Engineer: The target is an N-acetyltransferase from Lentzea, possibly just one domain of it.

Target sequence: MGFMRITNNEAESRYEAHEDDELVGFLDYRRVGESVLLVHTESLREGRGIGSKLAEFALHDLENDKVTVTCPFVKRYLEKHPDPRVTVR

Starting nanobody: QVQLQESGGGLVQAGGSLRLSCAASAAISKFRQIGWYRQAPGKERAAAAAAGPYLGDQAADSVKGRFTISRDNAKNTVYLQMNSLKPEDTAVYYCAAQYTGRGDLDYWGQGTQVTVSS

A model of the two together, with the target as the first chain:
Amino acid sequence: MGFMRITNNEAESRYEAHEDDELVGFLDYRRVGESVLLVHTESLREGRGIGSKLAEFALHDLENDKVTVTCPFVKRYLEKHPDPRVTVR
Amino acid sequence: QVQLQESGGGLVQAGGSLRLSCAASAAISKFRQIGWYRQAPGKERAAAAAAGPYLGDQAADSVKGRFTISRDNAKNTVYLQMNSLKPEDTAVYYCAAQYTGRGDLDYWGQGTQVTVSS
């Protein structure tokens, strides 16, 4: 198992997970007004929980932002890890 | 705004051990990730080990089983225990931290030299 990092790539409007400098997943967002919309999650490696790690990191990173979730993966994540400050649509 | 200061580097014979310390000016429990990076002569800086609440403890494959990261939250200090040292581990070791999610690694220490003689 390689060395993993999660960062916010603001230029591409997405959180990225890298393993040994290789992109292994991302969570796309859009800024609309004062809100951040979490719109799409992709895991490029199966069975490693990358999507859940991205969701957890992003929600914590955006703790002071108005967050709306339209992404199906993050919706399922929130069913298991409720976050009452987030709007689901 | 956050300062990181490394200590514990030095000269050691192959097979030996060292413990590096990284003292932080802020509570390390608040960092997204904090860890150790190293740059050997003529090479790019590379991750050695890291800890954090989202990804847990990690070590690069080249040091797994030999290097162990640990934290003392009361002292705001992160340690790197380096065992079974090899000449290839010779490098400047940097403590680095991701304090917010906006940057990759927001804060870096000045570095501490580790030299492993054969």

Analyst: Every structure and binding outcome here is computed, not measured.

Engineer: Numbering sequentially along each chain, the binder's CDR2 Leu55 rests against target Met4, Arg5, Ile6 and Lys53. Would predicted binding be better or worse after Leu55Arg?

Analyst: Worse, with no reliable pose. Arginine probably suits this site poorly, bringing positive charge beside the target's Arg5 and Lys53.

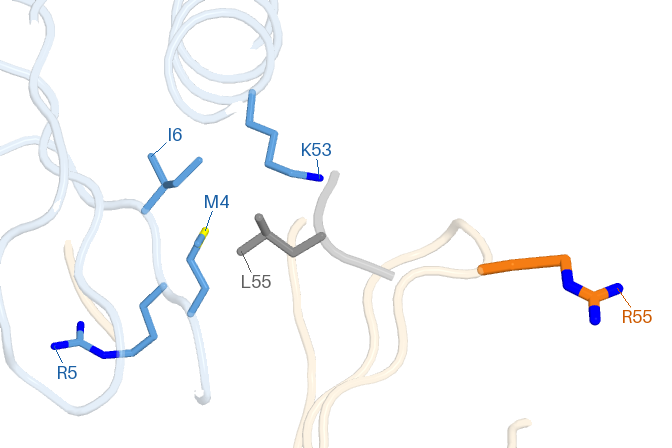
Leu55Arg laid onto the earlier pose by target Met4, Arg5, Ile6 and Lys53, with the old side chain gray, the new orange and target residues blue. Dashes in these pictures mark polar contacts in a single prediction; the text follows the consensus of the predictions, so the two can differ.

Engineer: In CDR3, Gly101's backbone hydrogen-bonds to target Asn8 and Asp61. Does the Gly101Phe variant outperform the starting design?

Analyst: No, it is predicted to underperform, and its placement is uncertain. A bulky ring may crowd a spot where the backbone approaches the target closely.

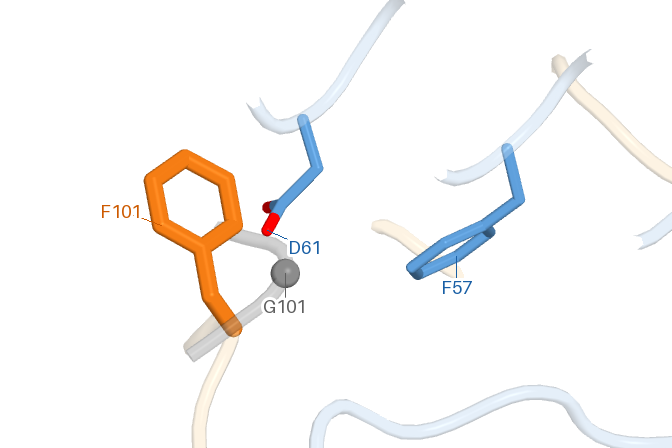
Gly101Phe near target Phe57 and Asp61.

Engineer: Take those two positions plus CDR3 Arg102, which lies near the like-charged target Arg31. Does Leu55Gly+Gly101Phe+Arg102Tyr leave binding unchanged?

Analyst: No, predicted binding goes down, without a dependable pose. Any relief of repulsion may be outweighed by losing leucine's packing and adding the ring at 101.

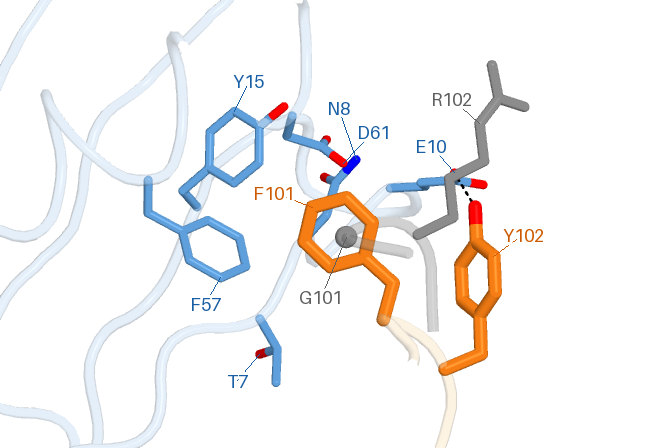
Gly101Phe and Arg102Tyr near target Asn8, Glu10, Phe57 and Asp61.

Engineer: CDR3 Asp104 forms a salt bridge with target Arg5 and touches Thr7. What would you expect from Gly101Glu+Asp104Asn?

Analyst: Expect weaker binding, likely. No clear pose emerges. Glutamate could repel target Asp61, and asparagine gives up the charge pairing, but their effects can't be separated.

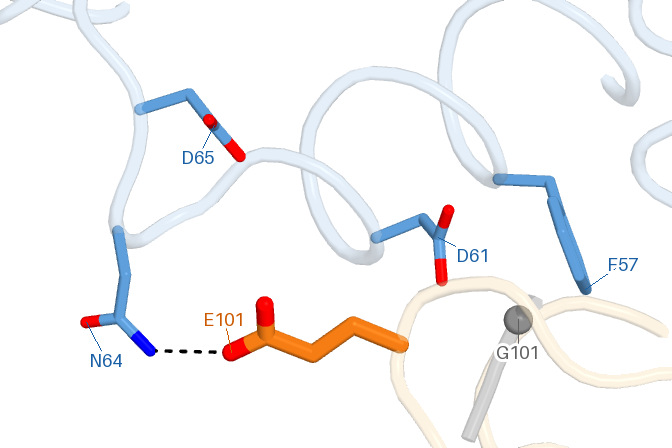
Gly101Glu near target Phe57, Asp61, Asn64 and Asp65.

Engineer: CDR2 Tyr54 lies against the target helix at Glu56, Phe57 and His60, hydrogen-bonding to the last. In CDR3, Gln98 bonds to target Ile6's backbone and Thr100 grazes target Asp61. Better or worse after Tyr54Trp+Gln98Asn+Thr100Tyr?

Analyst: Worse, apparently, with the modelled placement unresolved. The shorter asparagine may not reach the target strand, or the larger rings may fit badly.

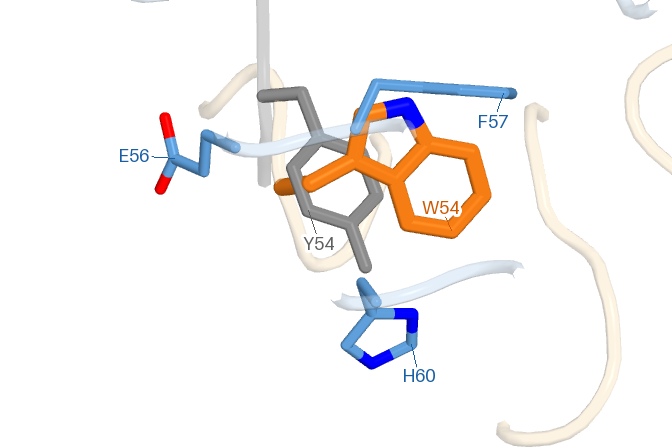
Tyr54Trp beside target Glu56, Phe57 and His60.

Engineer: Does Tyr54His+Gly101Glu+Asp104Glu, altering the helix contact, the backbone-bonding glycine and the salt bridge, outperform the start?

Analyst: No, it underperforms in the prediction and finds no convincing pose. Position 104 stays acidic, so keeping that charge is not enough. Glutamate near target Asp61 is again a suspect.

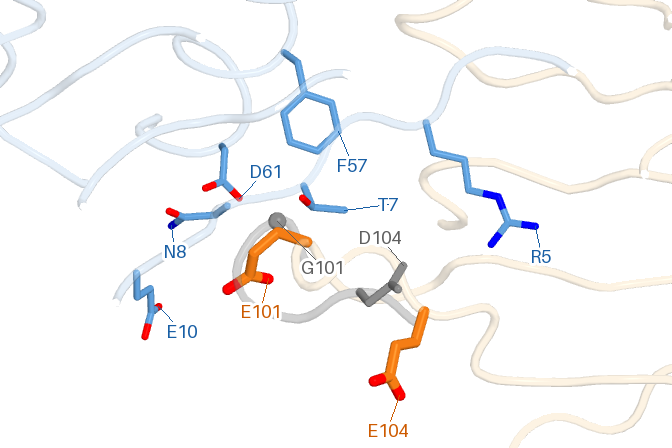
Gly101Glu and Asp104Glu near target Arg5, Thr7, Asn8 and Asp61.

Engineer: Back to the leucine between the target's strand and Lys53. Does Leu55Ile leave binding unchanged?

Analyst: No, computed binding goes down and the pose becomes uncertain. Isoleucine is equally large and hydrophobic but branches nearer the backbone, which suggests shape matters here.

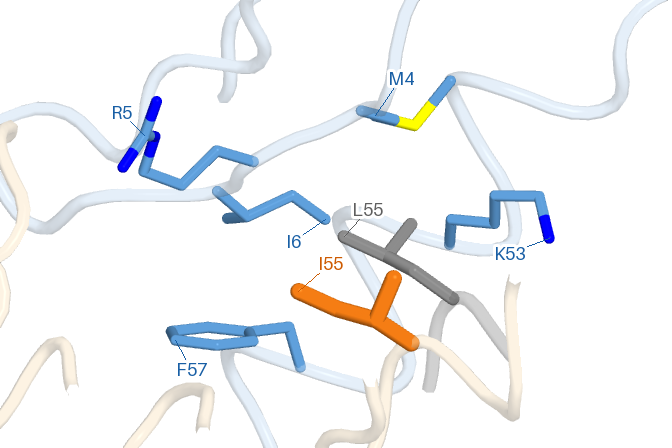
Leu55Ile among target Met4, Arg5, Ile6, Lys53 and Phe57.

Engineer: What would you expect from Leu55Val at that same site?

Analyst: Expect weaker binding, likely, again without a trustworthy pose. Valine shares isoleucine's early branch and is shorter, so it may miss contacts leucine reaches.

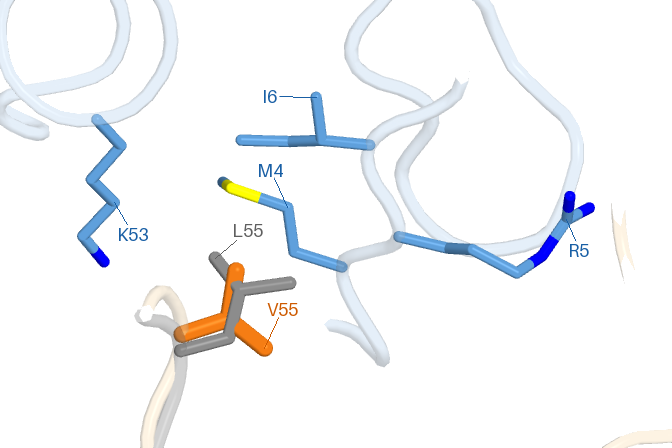
Leu55Val by target Met4, Arg5, Ile6 and Lys53.

Engineer: CDR2 Gln58 touches target Phe3 and Met4 and hydrogen-bonds to Met4's backbone. Changing it along with Tyr54 and Leu55, is binding better or worse after Tyr54Phe+Leu55Ile+Gln58Ile?

Analyst: Predicted to be worse, with no settled pose. Two hydrogen-bonding groups disappear, though Leu55Ile, unfavorable alone, could be enough to explain it.

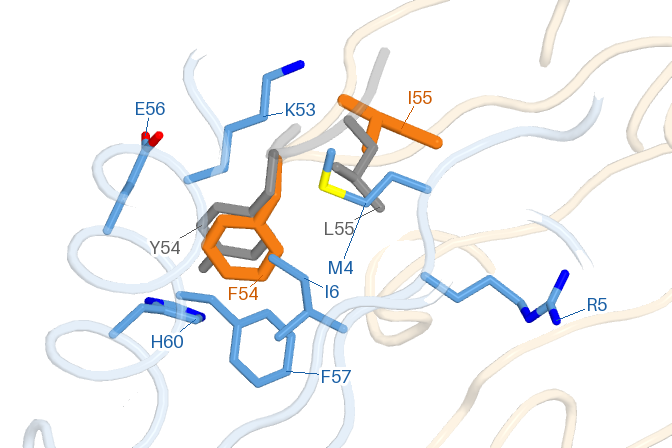
Tyr54Phe and Leu55Ile near target Met4, Ile6, Lys53, Phe57 and His60.

Engineer: Does Asp104Gly, at the contact with target Arg5 and Thr7, outperform the start?

Analyst: No, it is expected to underperform, and its docking is unclear. Glycine offers neither charge nor packing surface, and may loosen the loop.

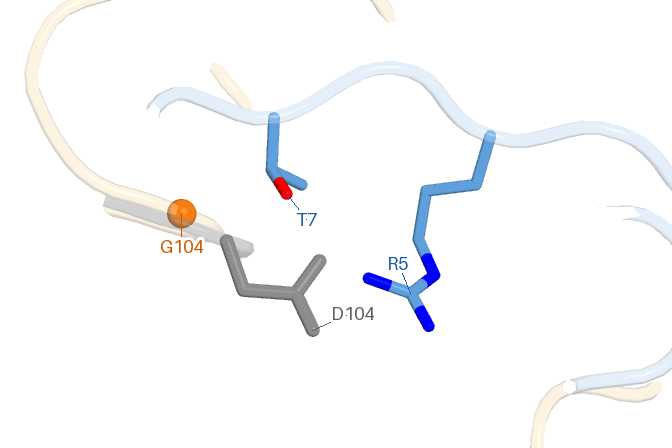
Asp104Gly beside target Arg5 and Thr7.

Engineer: CDR1 Arg32 touches target Phe57 and forms a salt bridge with target Asp61. Add the helix-facing Tyr54 and strand-facing Asp104: does Arg32His+Tyr54Ile+Asp104Tyr leave binding unchanged?

Analyst: No, predicted binding goes up greatly, making this the current lead. His32 contacts target Phe57 and hydrogen-bonds to His60 and Asp61. Ile54 fits against the helix from Lys53 to His60, and Tyr104 lies on target Arg5 and Thr7. Both salt bridges are gone, so close packing may matter more than charge pairing, though no single replacement can take the credit.

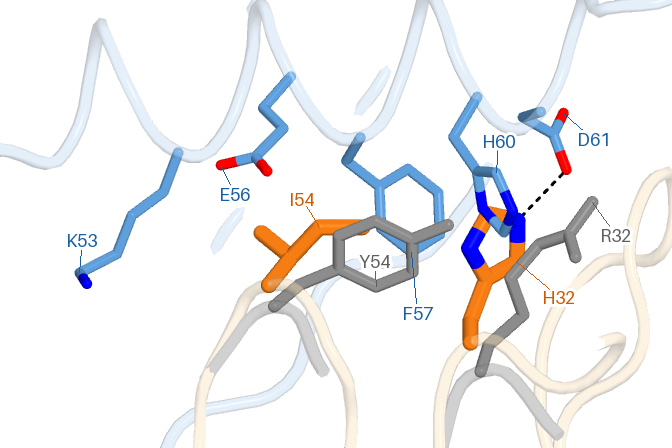
Tyr54Ile and Arg32His against target Lys53, Glu56, Phe57, His60 and Asp61.

Engineer: Building on that lead, CDR2 Ala59 only brushes target Phe3. What would you expect from Ala59Trp?

Analyst: Expect weaker binding, likely. Tryptophan makes little more contact with Phe3. Binder Ser29 gains a backbone hydrogen bond to target His60, but Ile54 loses target Lys53 and Leu55 loses target Arg5. The bulk may shift CDR2.

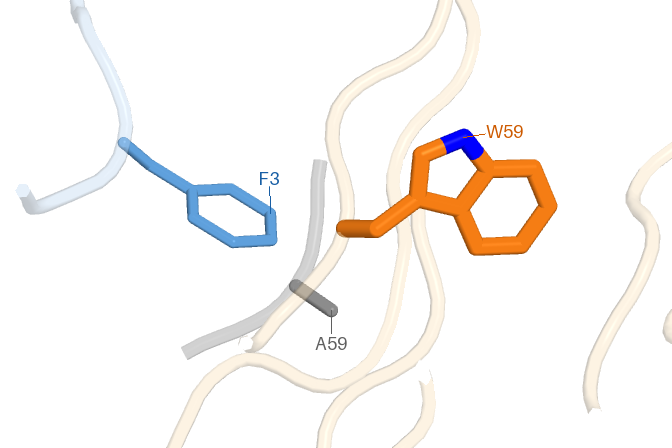
Ala59Trp near target Phe3.

Engineer: Leu55 still meets target Met4, Arg5, Ile6 and Lys53. Better or worse after Leu55Pro?

Analyst: Far worse, by prediction. Proline keeps Met4 and Lys53, with a backbone hydrogen bond to the latter, but loses Arg5 and Ile6. Binder Ile54 also leaves Lys53. The short, rigid ring probably cannot cover the strand as leucine does.

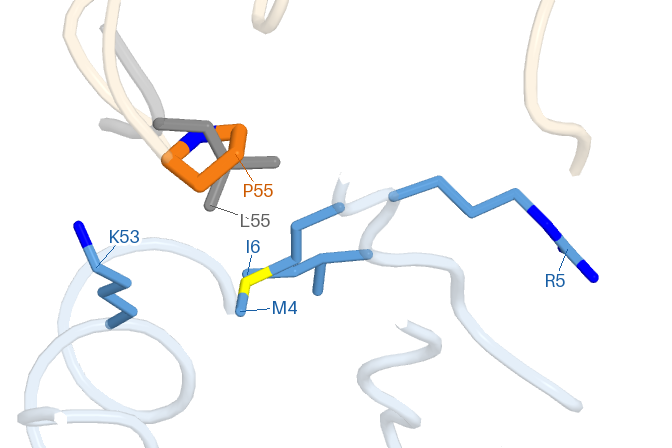
Leu55Pro by target Met4, Arg5, Ile6 and Lys53.

Engineer: Thr100 now rests on target Asp61, and Gly101's backbone bonds to that same residue. Does Thr100Arg+Gly101Ser outperform the current lead?

Analyst: Yes, it is predicted to outperform, and becomes the current lead. Ser101 bonds backbone to backbone with target Asn8, touches Phe57 and hydrogen-bonds to Asp61. Arg100 has no lasting target contact, while His32 loses target His60 and Ile54 loses its packing with target Lys53. A small polar side chain plausibly links strand and helix, but serine is not tested alone.

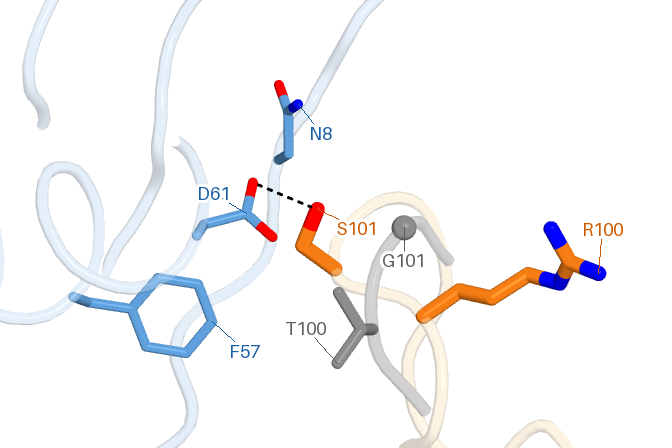
Gly101Ser and Thr100Arg with target Asn8, Phe57 and Asp61, the old binder laid onto the new pose.

Engineer: His32 still touches target Phe57 and Asp61, hydrogen-bonding to the aspartate. Does His32Leu leave binding unchanged?

Analyst: No, modelled binding goes up, and this is now the current lead. Leu32 contacts only Phe57. A hydrophobic partner may suit that ring, and with Ser101 bonding to target Asp61, histidine's bond may be dispensable.

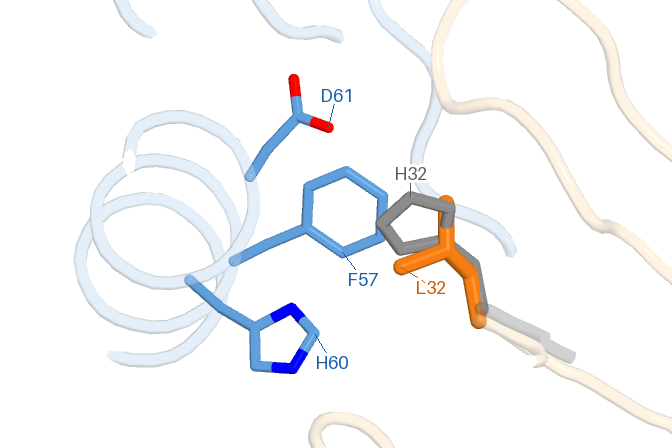
His32Leu beside target Phe57, His60 and Asp61.

Engineer: CDR2 Ala50 touches target Phe3. Ile54 lies on target Glu56, Phe57 and His60, its backbone bonded to Lys53, and Tyr104 covers target Arg5 and Thr7. What would you expect from Ala50Val+Ile54Val+Tyr104Arg?

Analyst: Expect weaker binding, likely. Val50 keeps target Phe3, which binder Ala60 now touches too. Val54 keeps the helix packing but loses the backbone bond. Arg104 trades packing for a like charge near target Arg5, a plausible though unisolated cause.

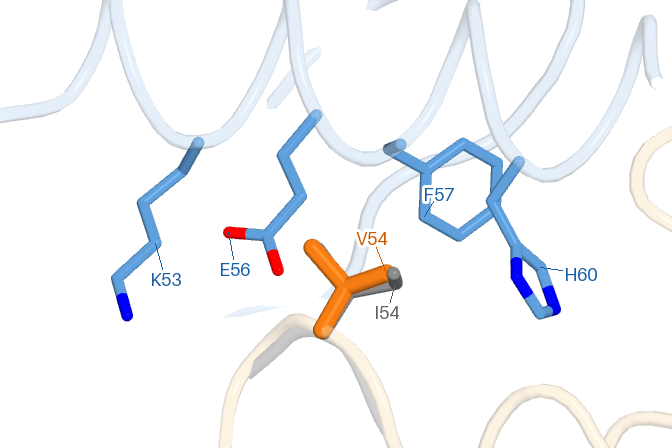
Ile54Val against target Lys53, Glu56, Phe57 and His60.

Engineer: Ser101 joins target Asn8, Phe57 and Asp61, while CDR3 Gly103 skims target Thr7. Better or worse after Ser101Asn+Gly103Pro?

Analyst: Far worse in the prediction, with no credible pose. Proline may force the loop out of shape, or asparagine may be too large for serine's niche.

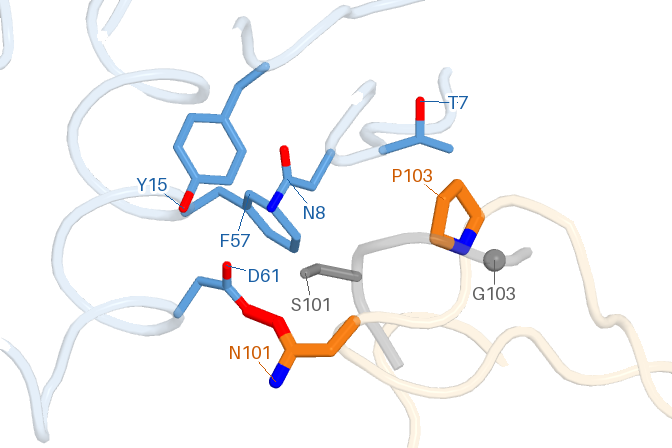
Ser101Asn and Gly103Pro near target Thr7, Asn8, Phe57 and Asp61.

Engineer: Next to that serine, Arg102 now lies against target Glu10. Does Ser101Tyr+Arg102Ser outperform the current lead?

Analyst: No, it is predicted to underperform badly. Tyr101 keeps the Asn8 backbone bond and touches target Phe57 and Asp61, but hydrogen-bonds to His60 instead of Asp61. Ser102 hardly reaches target Asn8 or Glu10. Ile54 loses its bond to target Lys53, while the binder's own Asp61 gains one to target Met1's backbone. The lost contacts may contribute, but don't clearly explain so large a drop.

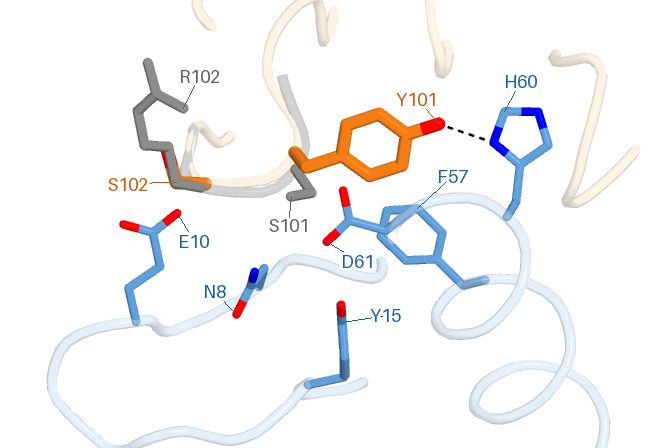
Ser101Tyr and Arg102Ser near target Asn8, Glu10, Phe57, His60 and Asp61.

Engineer: Which design comes out best overall?

Analyst: The one carrying Arg32Leu+Tyr54Ile+Thr100Arg+Gly101Ser+Asp104Tyr. It is predicted to bind far better than the start, with a confidently modelled interface.

Final sequence: QVQLQESGGGLVQAGGSLRLSCAASAAISKFLQIGWYRQAPGKERAAAAAAGPILGDQAADSVKGRFTISRDNAKNTVYLQMNSLKPEDTAVYYCAAQYRSRGYLDYWGQGTQVTVSS

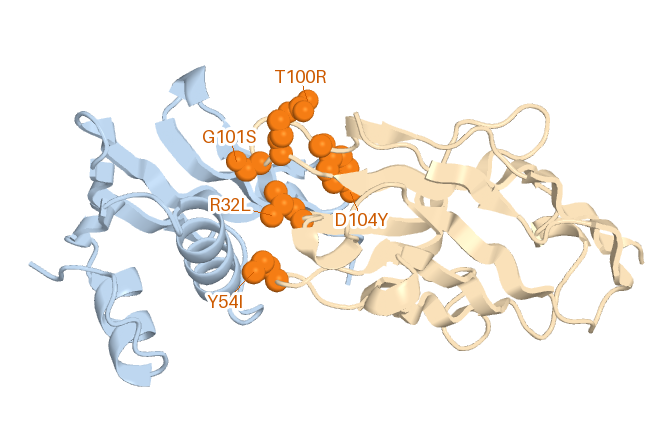
The final complex, target pale blue and binder pale orange, with side chains that differ from the start as orange spheres.

Engineer: What does this target want from a binder?

Analyst: The predictions favor gripping its N-terminal strand and the neighboring helix together. Along the strand, binder Gln33, Gln58 and Gln98 hydrogen-bond to the backbone of target Met4 and Ile6. Binder Ala47 and Ala50 sit against target Phe3, Tyr104 covers target Arg5 and Thr7, and Arg102 meets target Glu10.

On the helix, they favor aliphatic side chains, Leu32 and Ile54, around target Phe57. Two binder positions span both elements: 55, where leucine beats every alternative tried, and 101, where a small polar serine reaches target Asn8 and Asp61.

They disfavor positive charge near target Arg5, glycine at 104, tryptophan at 59, and larger or acidic residues at 101, although several of those preferences rest on combined replacements. Overall, the predictions favor snug packing and hydrogen bonds to the target's backbone over preserving the original salt bridges.